# Designing a minibinder against a diguanylate cyclase

The target is a diguanylate cyclase from an Actinomycetes bacterium, possibly a single domain of it: MKVEFSNNGLIDSLTGAPAPRNFFENLEREISKSQRLYQPLAIMTFKYLTTASEGDSEKELIELGRSIKKNMRKGDFYSRIAQDGFWVCLHANENDSADSKKRFSKALLNVFNQEKSKATFSKSKVEISINLWSPEMSKAAWIRAIDLSYFD

We begin with this 75-residue minibinder: MIEPKDFSGMTLKEVEEYAEELAKKYNGVASVYKMKAKPKPERPEKRYKVNLFLFTDNPDIDIVNIFLGDSEVRE

Computed backbone of the complex, before any changes:
């Protein structure tokens, strides 16, 4: 996929989403807090897969990022981590994360149903994965597992 | 202590190899994030602006996210 992926270290130029540096700085603080306070965390990954043209793919990524931001709760944070998708950190346990996945999936379906060109979205899908954190885990091992799953 | 590294003049593959060495040394994860760099007339080859982050459970490392700056590398 050959869509625009550049940023100034703060904001993704295509979607307006926060850049990866912002995400990982926030994540480090939230992991430390979770370890002290036994608060649940999860990373939900949104991988965009498409055979659509570059121009159509960029429009769909912009709409994907907008839908993610609109459906996040207060305190959640996200970034366009890669050319093909977004990661969201949720203050959620397993059950809350599953409910959130359903909410995001429904929101994405509603957005795509309002698009004028259904043929464009029929060439595309979003894979959503949940990666749970617990305070006794190694943060390095957790990030390694997410990286391996997302980037293959 | 990990010191910042200037990746200028390196290839993307060399940066990825350095990241692997860091990960082994600190028993952690070194993630290389690349962004397309704007072409320059004097440097027409494909280039990337790279960020390197290190995640480790090593308590002697003050910075879990080691940001090594905006280094432009060639493919």
């Amino acid at each position: 996929m050959k869509v625009e992926f550049s940023n100034n270290g703060l904001i993704d130029s295509l979607t307006g989403a926060p850049a990866p540096r912002n995400f990982f700085e926030n994540l480090e603080r939230e992991i430390s807090k979770s370890q002290r306070l036994y608060q649940p965390l999860a990373i939900m990954t949104f991988k965009y897969l498409t055979t659509a043209s570059e121009g159509d793919s960029e429009k769909e990524l912009i709409e994907l990022g907008r839908s993610i931001k609109k459906n996040m709760r207060k305190g959640d944070f996200y970034s366009r981590i890669a050319q093909d998708g977004f990661w969201v950190c949720l203050h959620a346990n397993e059950n809350d994360s599953a409910d959130s996945k359903k909410r995001f999936s429904k929101a994405l379906l509603n957005v795509f149903n309002q698009e004028k060109s259904k043929a464009t979205f029929s060439k595309s899908k979003v894979e959503i994965s949940i990666n749970l954190w617990s305070p006794e885990m190694s943060k390095a091992a957790w990030i390694r597992a997410i990286d391996l799953s997302y980037f293959d | 202590m990990i010191e910042p590294k200037d990746f200028s003049g390196m290839t993307l593959k060399e940066v990825e190899e350095y990241a692997e060495e860091l990960a082994k040394k600190y028993n952690g994860v070194a993630s290389v994030y690349k962004m397309k760099a704007k072409p320059k007339p004097e440097r027409p080859e494909k280039r990337y602006k790279v960020n390197l982050f290190l995640f480790t459970d090593n308590p002697d490392i003050d910075i879990v996210n080691i940001f090594l700056g905006d280094s432009e590398v060639r493919e």

At the site, the target's helices display nonpolar P20, F24, A140, I143 and F151 among charged R21, E28, K139, R144 and D147. Its strands contribute R80, I81, A82 and W87, and its loops S13, Q83 and S138.

Every structure and outcome here comes from prediction rather than measurement, so real binding may differ. Each trial makes substitutions in the template, the best design so far. Our first template has no reliably predicted pose on the target.

## The binder's strands and the loop around position 64

It is through F53H/V64R/N65L that we first modify the binder, and its predicted affinity falls. The substitutions put a polar ring on the second strand, and a charge and a greasy side chain in the following loop. Neither design settles on the target, so contacts cannot tell us why.

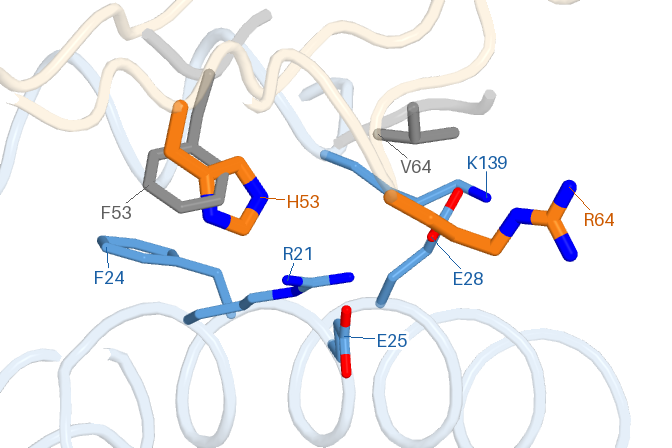
F53H and V64R near target R21, F24 and E28, with old side chains gray, new ones orange and target residues blue. These views use one predicted model apiece and draw its polar contacts as dashes; the description keeps to bonds found in a majority of the models.

With F55L/V64A, modelled binding comes out weaker than for the template. Both side chains shrink, on the second strand and in the loop, and we still have no pose to interpret.

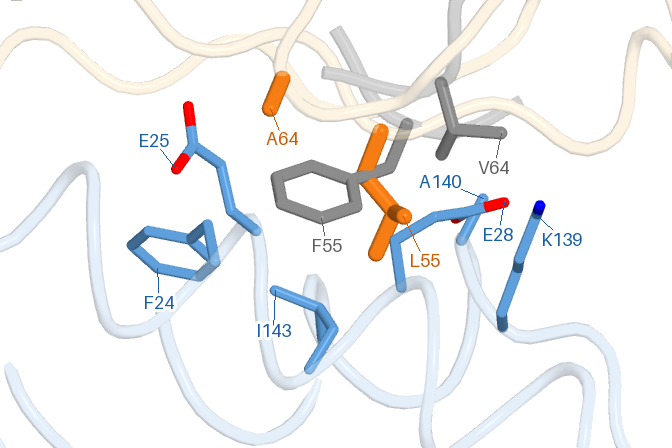
F55L and V64A with target F24, E28, A140 and I143.

Compared with the template, the binder carrying Y33I/V64F shows a gain in predicted affinity. A credible pose appears, with I33, on the first strand, resting against target F5, P20 and F24, a nonpolar patch that suits isoleucine. The binder's F64 finds no lasting partner, though we cannot separate the two effects. This becomes the template.

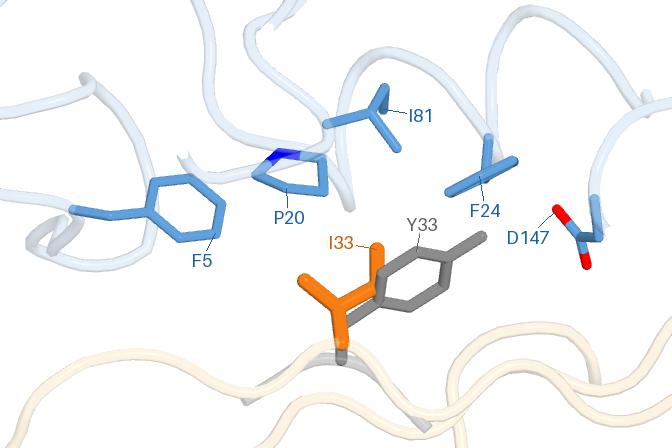
Y33I with target F5, P20, F24, I81 and D147.

K36R/N65Q/D70N makes predicted binding much weaker. In the template, K36 pairs its backbone with that of target F5, while N65 and third-strand D70 have no steady contact. These are chemically mild changes, yet the pose disappears, and the contacts do not say why.

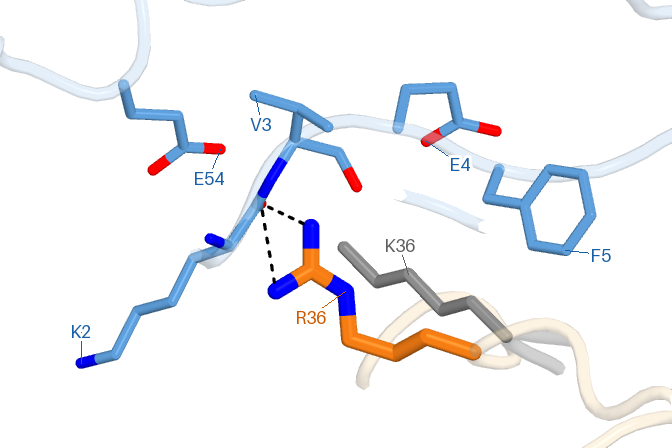
K36R with target K2, V3, E4, F5 and E54.

By the prediction, I33Y/K36R/F64S appears to boost binding greatly. The binder shifts, and the restored Y33 lies against target F24, I81, W87, D147 and F151, hydrogen bonding to D147. Tyrosine fits this chemistry, offering a ring to the hydrophobic residues and a hydroxyl to the carboxylate.

The first strand also leaves target F5. Binder K34 and R36 make backbone hydrogen bonds to target Q83, and M35 settles against target R80 and A82. In the loop, S64 just grazes target E28. We keep all three substitutions. Remember that the starting design also had Y33, so tyrosine alone does not produce this pose.

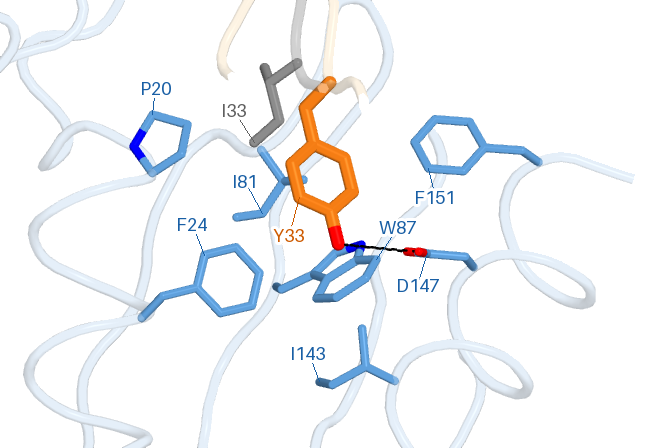
I33Y with target F24, I81, W87, D147 and F151.

## The strand face over target F24 and D147

It is through S31R/K34M/F55H that we next alter the strands, and computed affinity drops sharply. Binder R31 turns the serine's hydrogen bond with target D147 into a salt bridge, and H55 bonds to target E28 while letting go of A140. But the pose moves. Position 34 loses its backbone pairing with target Q83, and Y33 loses both target W87 and its bond to D147. The new polar contacts apparently cannot compensate.

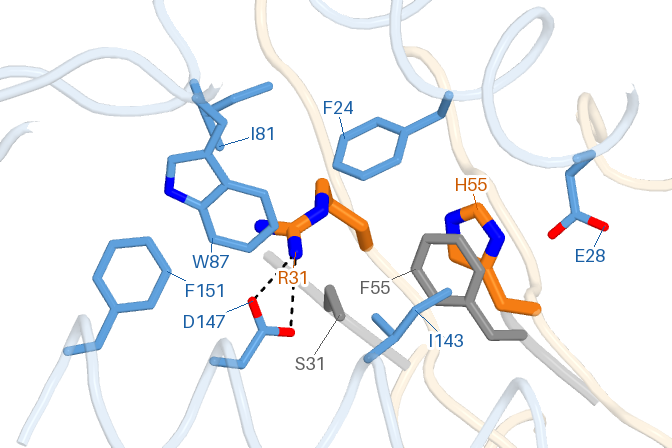
F55H and S31R with target F24, E28, I143 and D147.

With Y33H/K49Y/D70E, expected binding comes out far weaker than for the template. No dependable pose remains. Binder K49 and D70 had little or no contact, so I suspect the smaller, more polar ring at 33, although this trial does not isolate it.

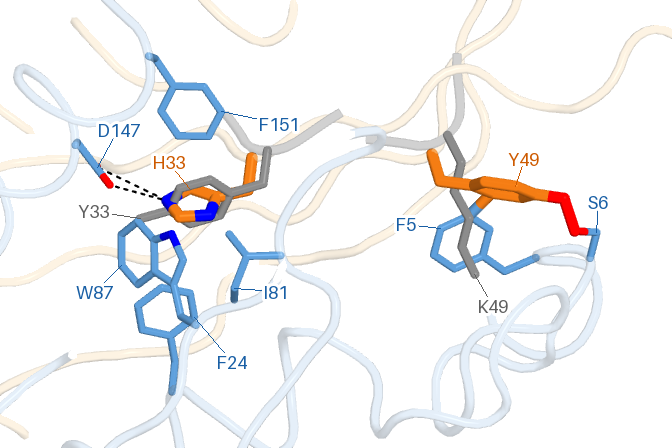
Y33H and K49Y with target F24, I81, W87, D147 and F151.

Against the template, the binder carrying M35K/R36I/D57S shows a large loss of predicted affinity. The model no longer places it with confidence. Lysine would bring a positive charge to where methionine lay against target R80. In the loop, serine replaces an aspartate that hydrogen bonded to target S138 and the K139 backbone. Either could hurt, as could isoleucine at 36, where the binder's backbone bonded to target Q83.

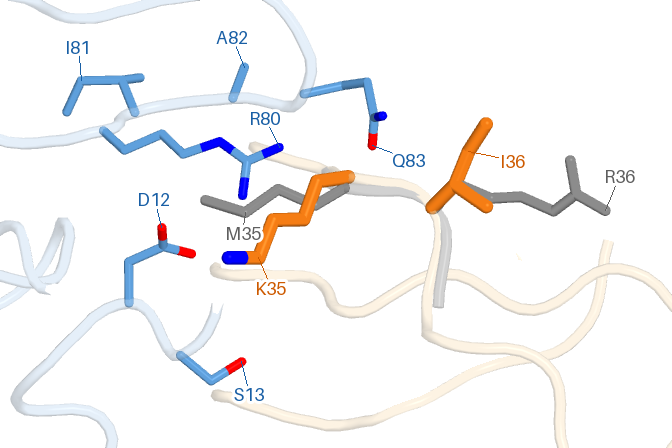
M35K and R36I, laid onto the earlier pose, with target R80, A82 and Q83.

F53L/F55H/I63M makes modelled binding much weaker. Binder F53 covered target P20, R21 and F24, and F55 covered target F24, A140 and I143, while I63 had no steady partner. With both phenyl rings replaced the pose dissolves, plausibly because this largely nonpolar surface is less well covered.

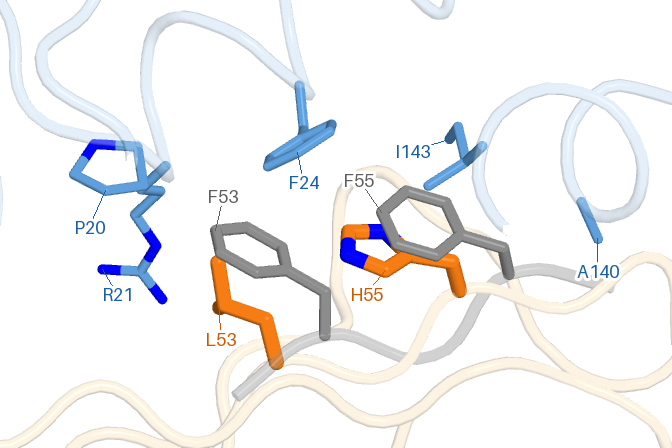
F55H and F53L with target P20, R21, F24, A140 and I143.

According to the model, V29I/S31T/F53M appears to compromise binding severely. Again there is no trustworthy pose. Binder V29 sat against target A140 and R144, and S31 bonded to target D147. Each gains a carbon, which may crowd a close fit, but position 53 loses its ring at the same time.

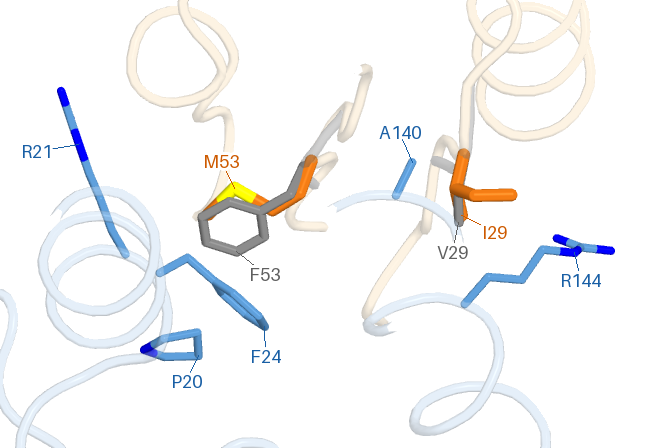
F53M and V29I with target P20, R21, F24, A140 and R144.

It is through Y33L alone that the binder now changes, and its predicted affinity falls steeply. Here we can assign the cause. Leucine touches target P20, F24 and I81, but no longer reaches W87, F151 or D147, and it has no hydroxyl to offer. The binder slides, M35 returns to target F5, and K34 parts from target Q83. The tyrosine seems to hold the whole strand in position.

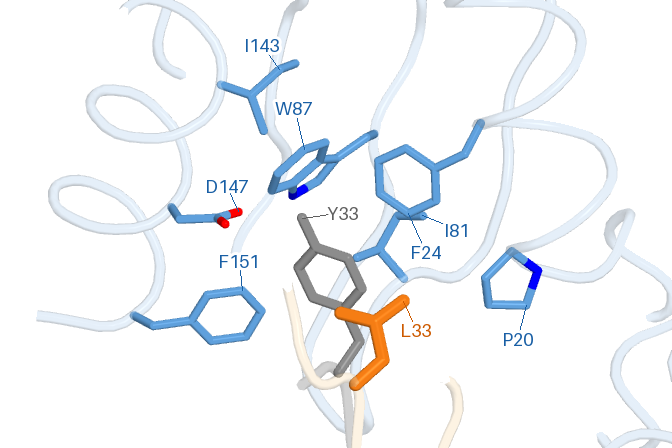
Y33L with target P20, F24, I81, W87, D147 and F151.

## The loop beside target E28 and the neighboring strands

With L52A/I63S/D70N, computed binding comes out stronger than for the template. Binder S63 hydrogen bonds to target E28, where isoleucine had no steady contact, and a hydroxyl is a natural partner for that carboxylate. The S64 backbone also bonds to target E28, and K49 to target S13. Position 52 stays out of contact, and 70 still only brushes target G9. The loop is a tempting explanation, but the three substitutions share the credit, and all are carried forward.

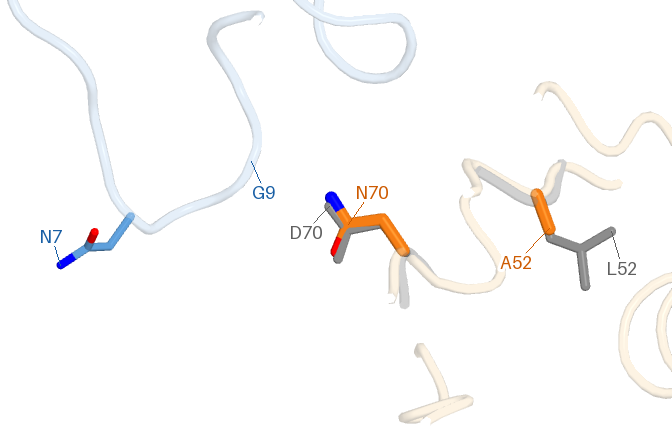
D70N and L52A with target N7 and G9.

Relative to the template, the binder carrying Y33H/F53L/F55H shows a large loss of expected affinity. Both histidines hydrogen bond to target D147, but in a displaced pose. Binder H33 gives up target F24, I81 and W87, H55 leaves F24 too, and L53 leaves target P20 and R21. Bonding to the aspartate seems a poor substitute for covering the hydrophobic surface.

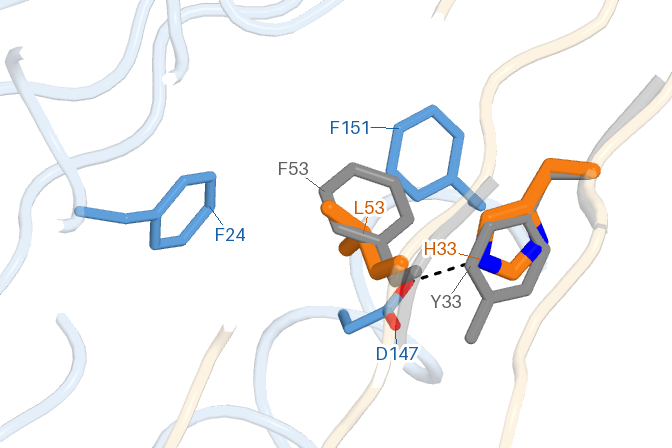
Y33H and F53L, with the old binder laid onto the new pose, beside target F24, D147 and F151.

N51I/F53V/F67M makes predicted binding about the same. Binder V53 keeps only target F24, but neighboring I51 now spans target P20 and R21, and M67 touches R21 as the loop's phenylalanine did. Some hydrogen bonds go, including the one from K34 to target Q83. So the ring at 53 is dispensable here, perhaps because isoleucine takes over part of its job. The template stays.

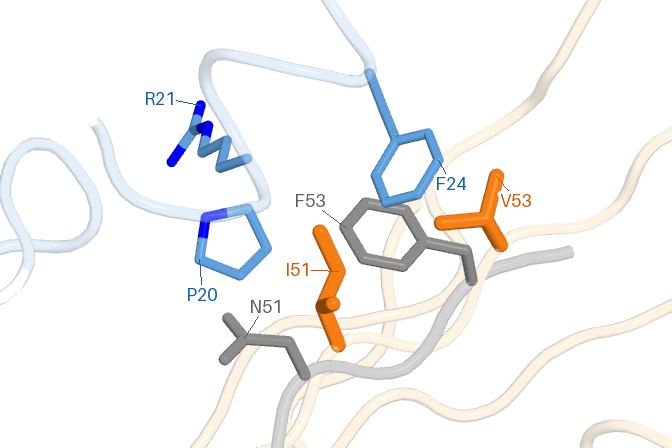
F53V and N51I with target P20, R21 and F24.

In the calculation, Y33I/M35F/F55Y appears to compromise binding badly. We are left without a convincing pose. Isoleucine at 33 belonged to an improved design earlier, but in a different arrangement. Here it removes the ring and hydroxyl, while bulkier residues arrive beside target A82 and I143, so several causes are possible.

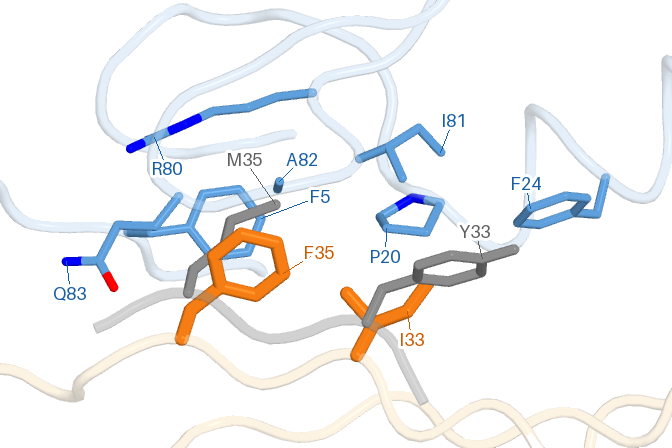
M35F and Y33I with target P20, F24, R80, I81, A82 and Q83.

## The rim near target Q83, S138 and E28

It is through R36K/D62P/S63I that we modify the rim, and modelled affinity falls a long way. Binder K36 only skims target Q83, without the backbone hydrogen bond, and I63 leans on target E28 but cannot bond to it as serine did. The pose shifts, and N65 loses its bond to the target F24 backbone. Binder P62 has no steady contact, though proline may constrain the loop.

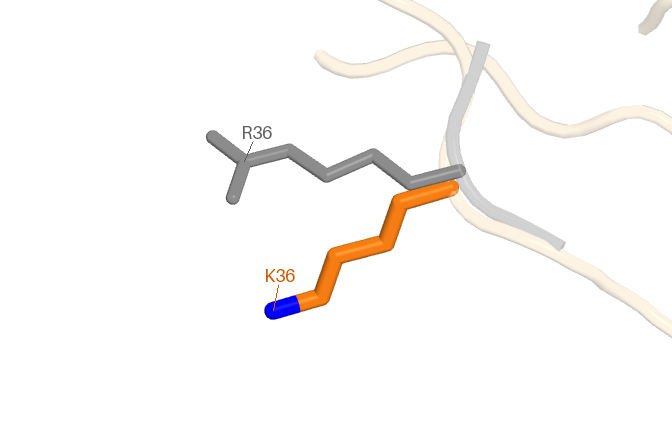
R36K, with the old binder laid onto the new pose and no target residue close enough to draw.

With N51E/D57L, predicted binding comes out much weaker than for the template. The binder has no settled position. Glutamate would set a charge against nonpolar target P20, and leucine cannot reproduce the aspartate's hydrogen bond to target S138. Both replacements of D57 have accompanied large losses, though neither came alone.

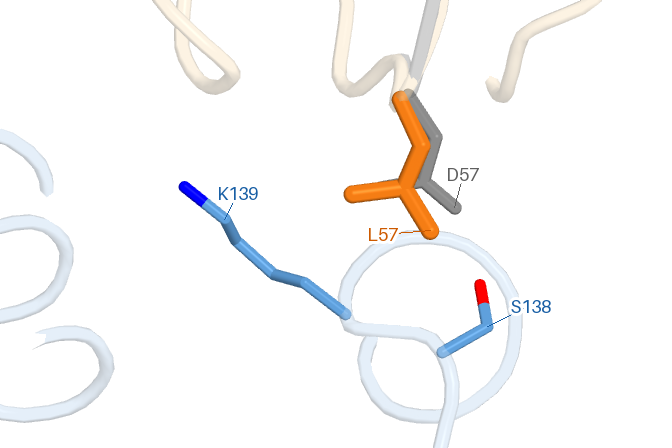
D57L, laid onto the earlier pose, with target S138 and K139.

In comparison to the template, the binder carrying Y33R/R36Q/K49S shows a large loss of computed affinity. Binder R33 forms a salt bridge with target D147 and still touches F24 and I81, but misses W87 and F151. Binder S31 loses its bond to target D147, K34 its bond to Q83, and position 49 its bond to S13. Q36 preserves the backbone bond to target Q83. Once more, a salt bridge fails to rescue a design that has lost the tyrosine's contacts.

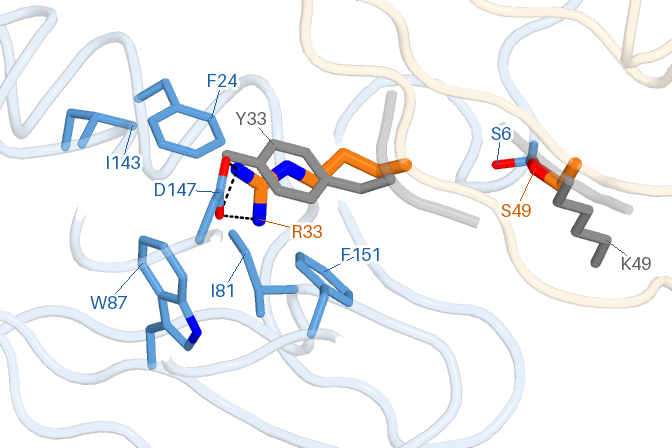
Y33R and K49S with target F24, I81, W87, D147 and F151.

N65Q makes predicted binding stronger. The asparagine touched target F24 and E28 and bonded to the F24 backbone, yet glutamine has no steady contact at all. Around it, binder I66 gains target F24, S63 rests against target E28, and T56 makes a backbone hydrogen bond to target K139, while S64 gives up its bonds to both E28 and K139. The benefit may come from the loop resettling, since the glutamine's own contacts cannot explain it. We keep it.

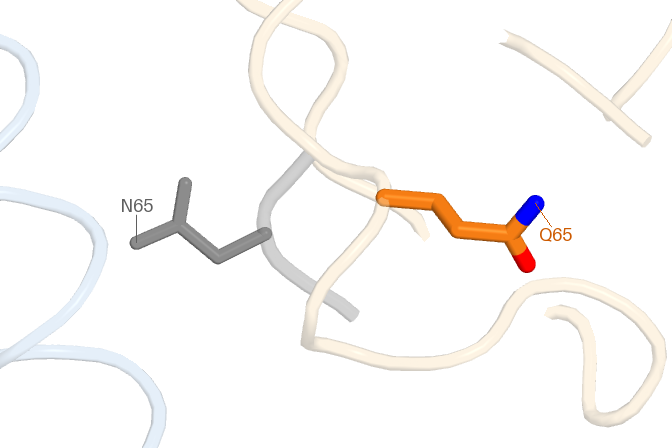
N65Q, with the old binder laid onto the new pose and no target residue close enough to draw.

## The whole interface

That last variant is the best overall: MIEPKDFSGMTLKEVEEYAEELAKKYNGVASVYKMRAKPKPERPEKRYKVNAFLFTDNPDIDSSQIFLGNSEVRE

It differs from the start by K36R/L52A/I63S/V64S/N65Q/D70N, and is predicted to bind far better, with a confidently modelled interface. Notice that it contains K36R/N65Q/D70N, the very set that erased the pose of an earlier template. A substitution's effect depends on its surroundings.

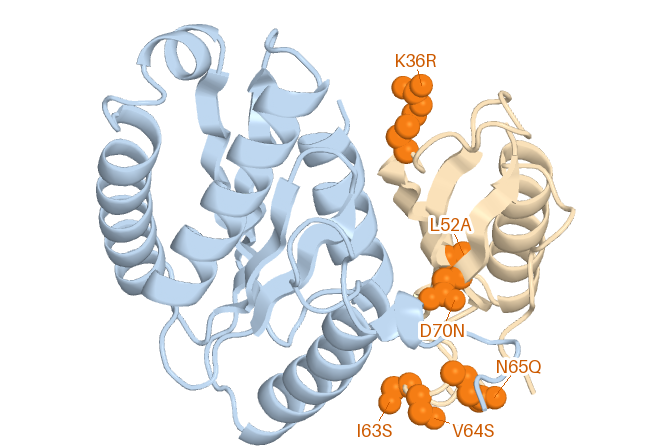
The final complex, with the target pale blue, the binder pale orange and side chains that differ from the start as orange spheres.

So what does this target want? Above all, the predictions favor tyrosine at binder position 33, with its ring among target F24, I81, W87 and F151 and a hydrogen bond to D147. Along that strand they favor small V29 and S31, flexible, uncharged M35, and backbone hydrogen bonds from 34 and 36 to target Q83.

On the second strand they favor nonpolar cover for target P20, F24 and I143, supplied by F53 and F55, although valine at 53 is tolerated alongside I51 and M67. At the rim they favor aspartate at 57 beside target S138, serine at 63 near target E28, glutamine at 65, and hydrophobic side chains at 66 and 67 against target F24 and R21.

They argue against replacing Y33 in this pose, and against trading hydrophobic cover for extra polar contacts with target D147. On less direct evidence, because these substitutions came with others, they also disfavor histidine at 55, charges at 35 or 51, and removing the aspartate at 57.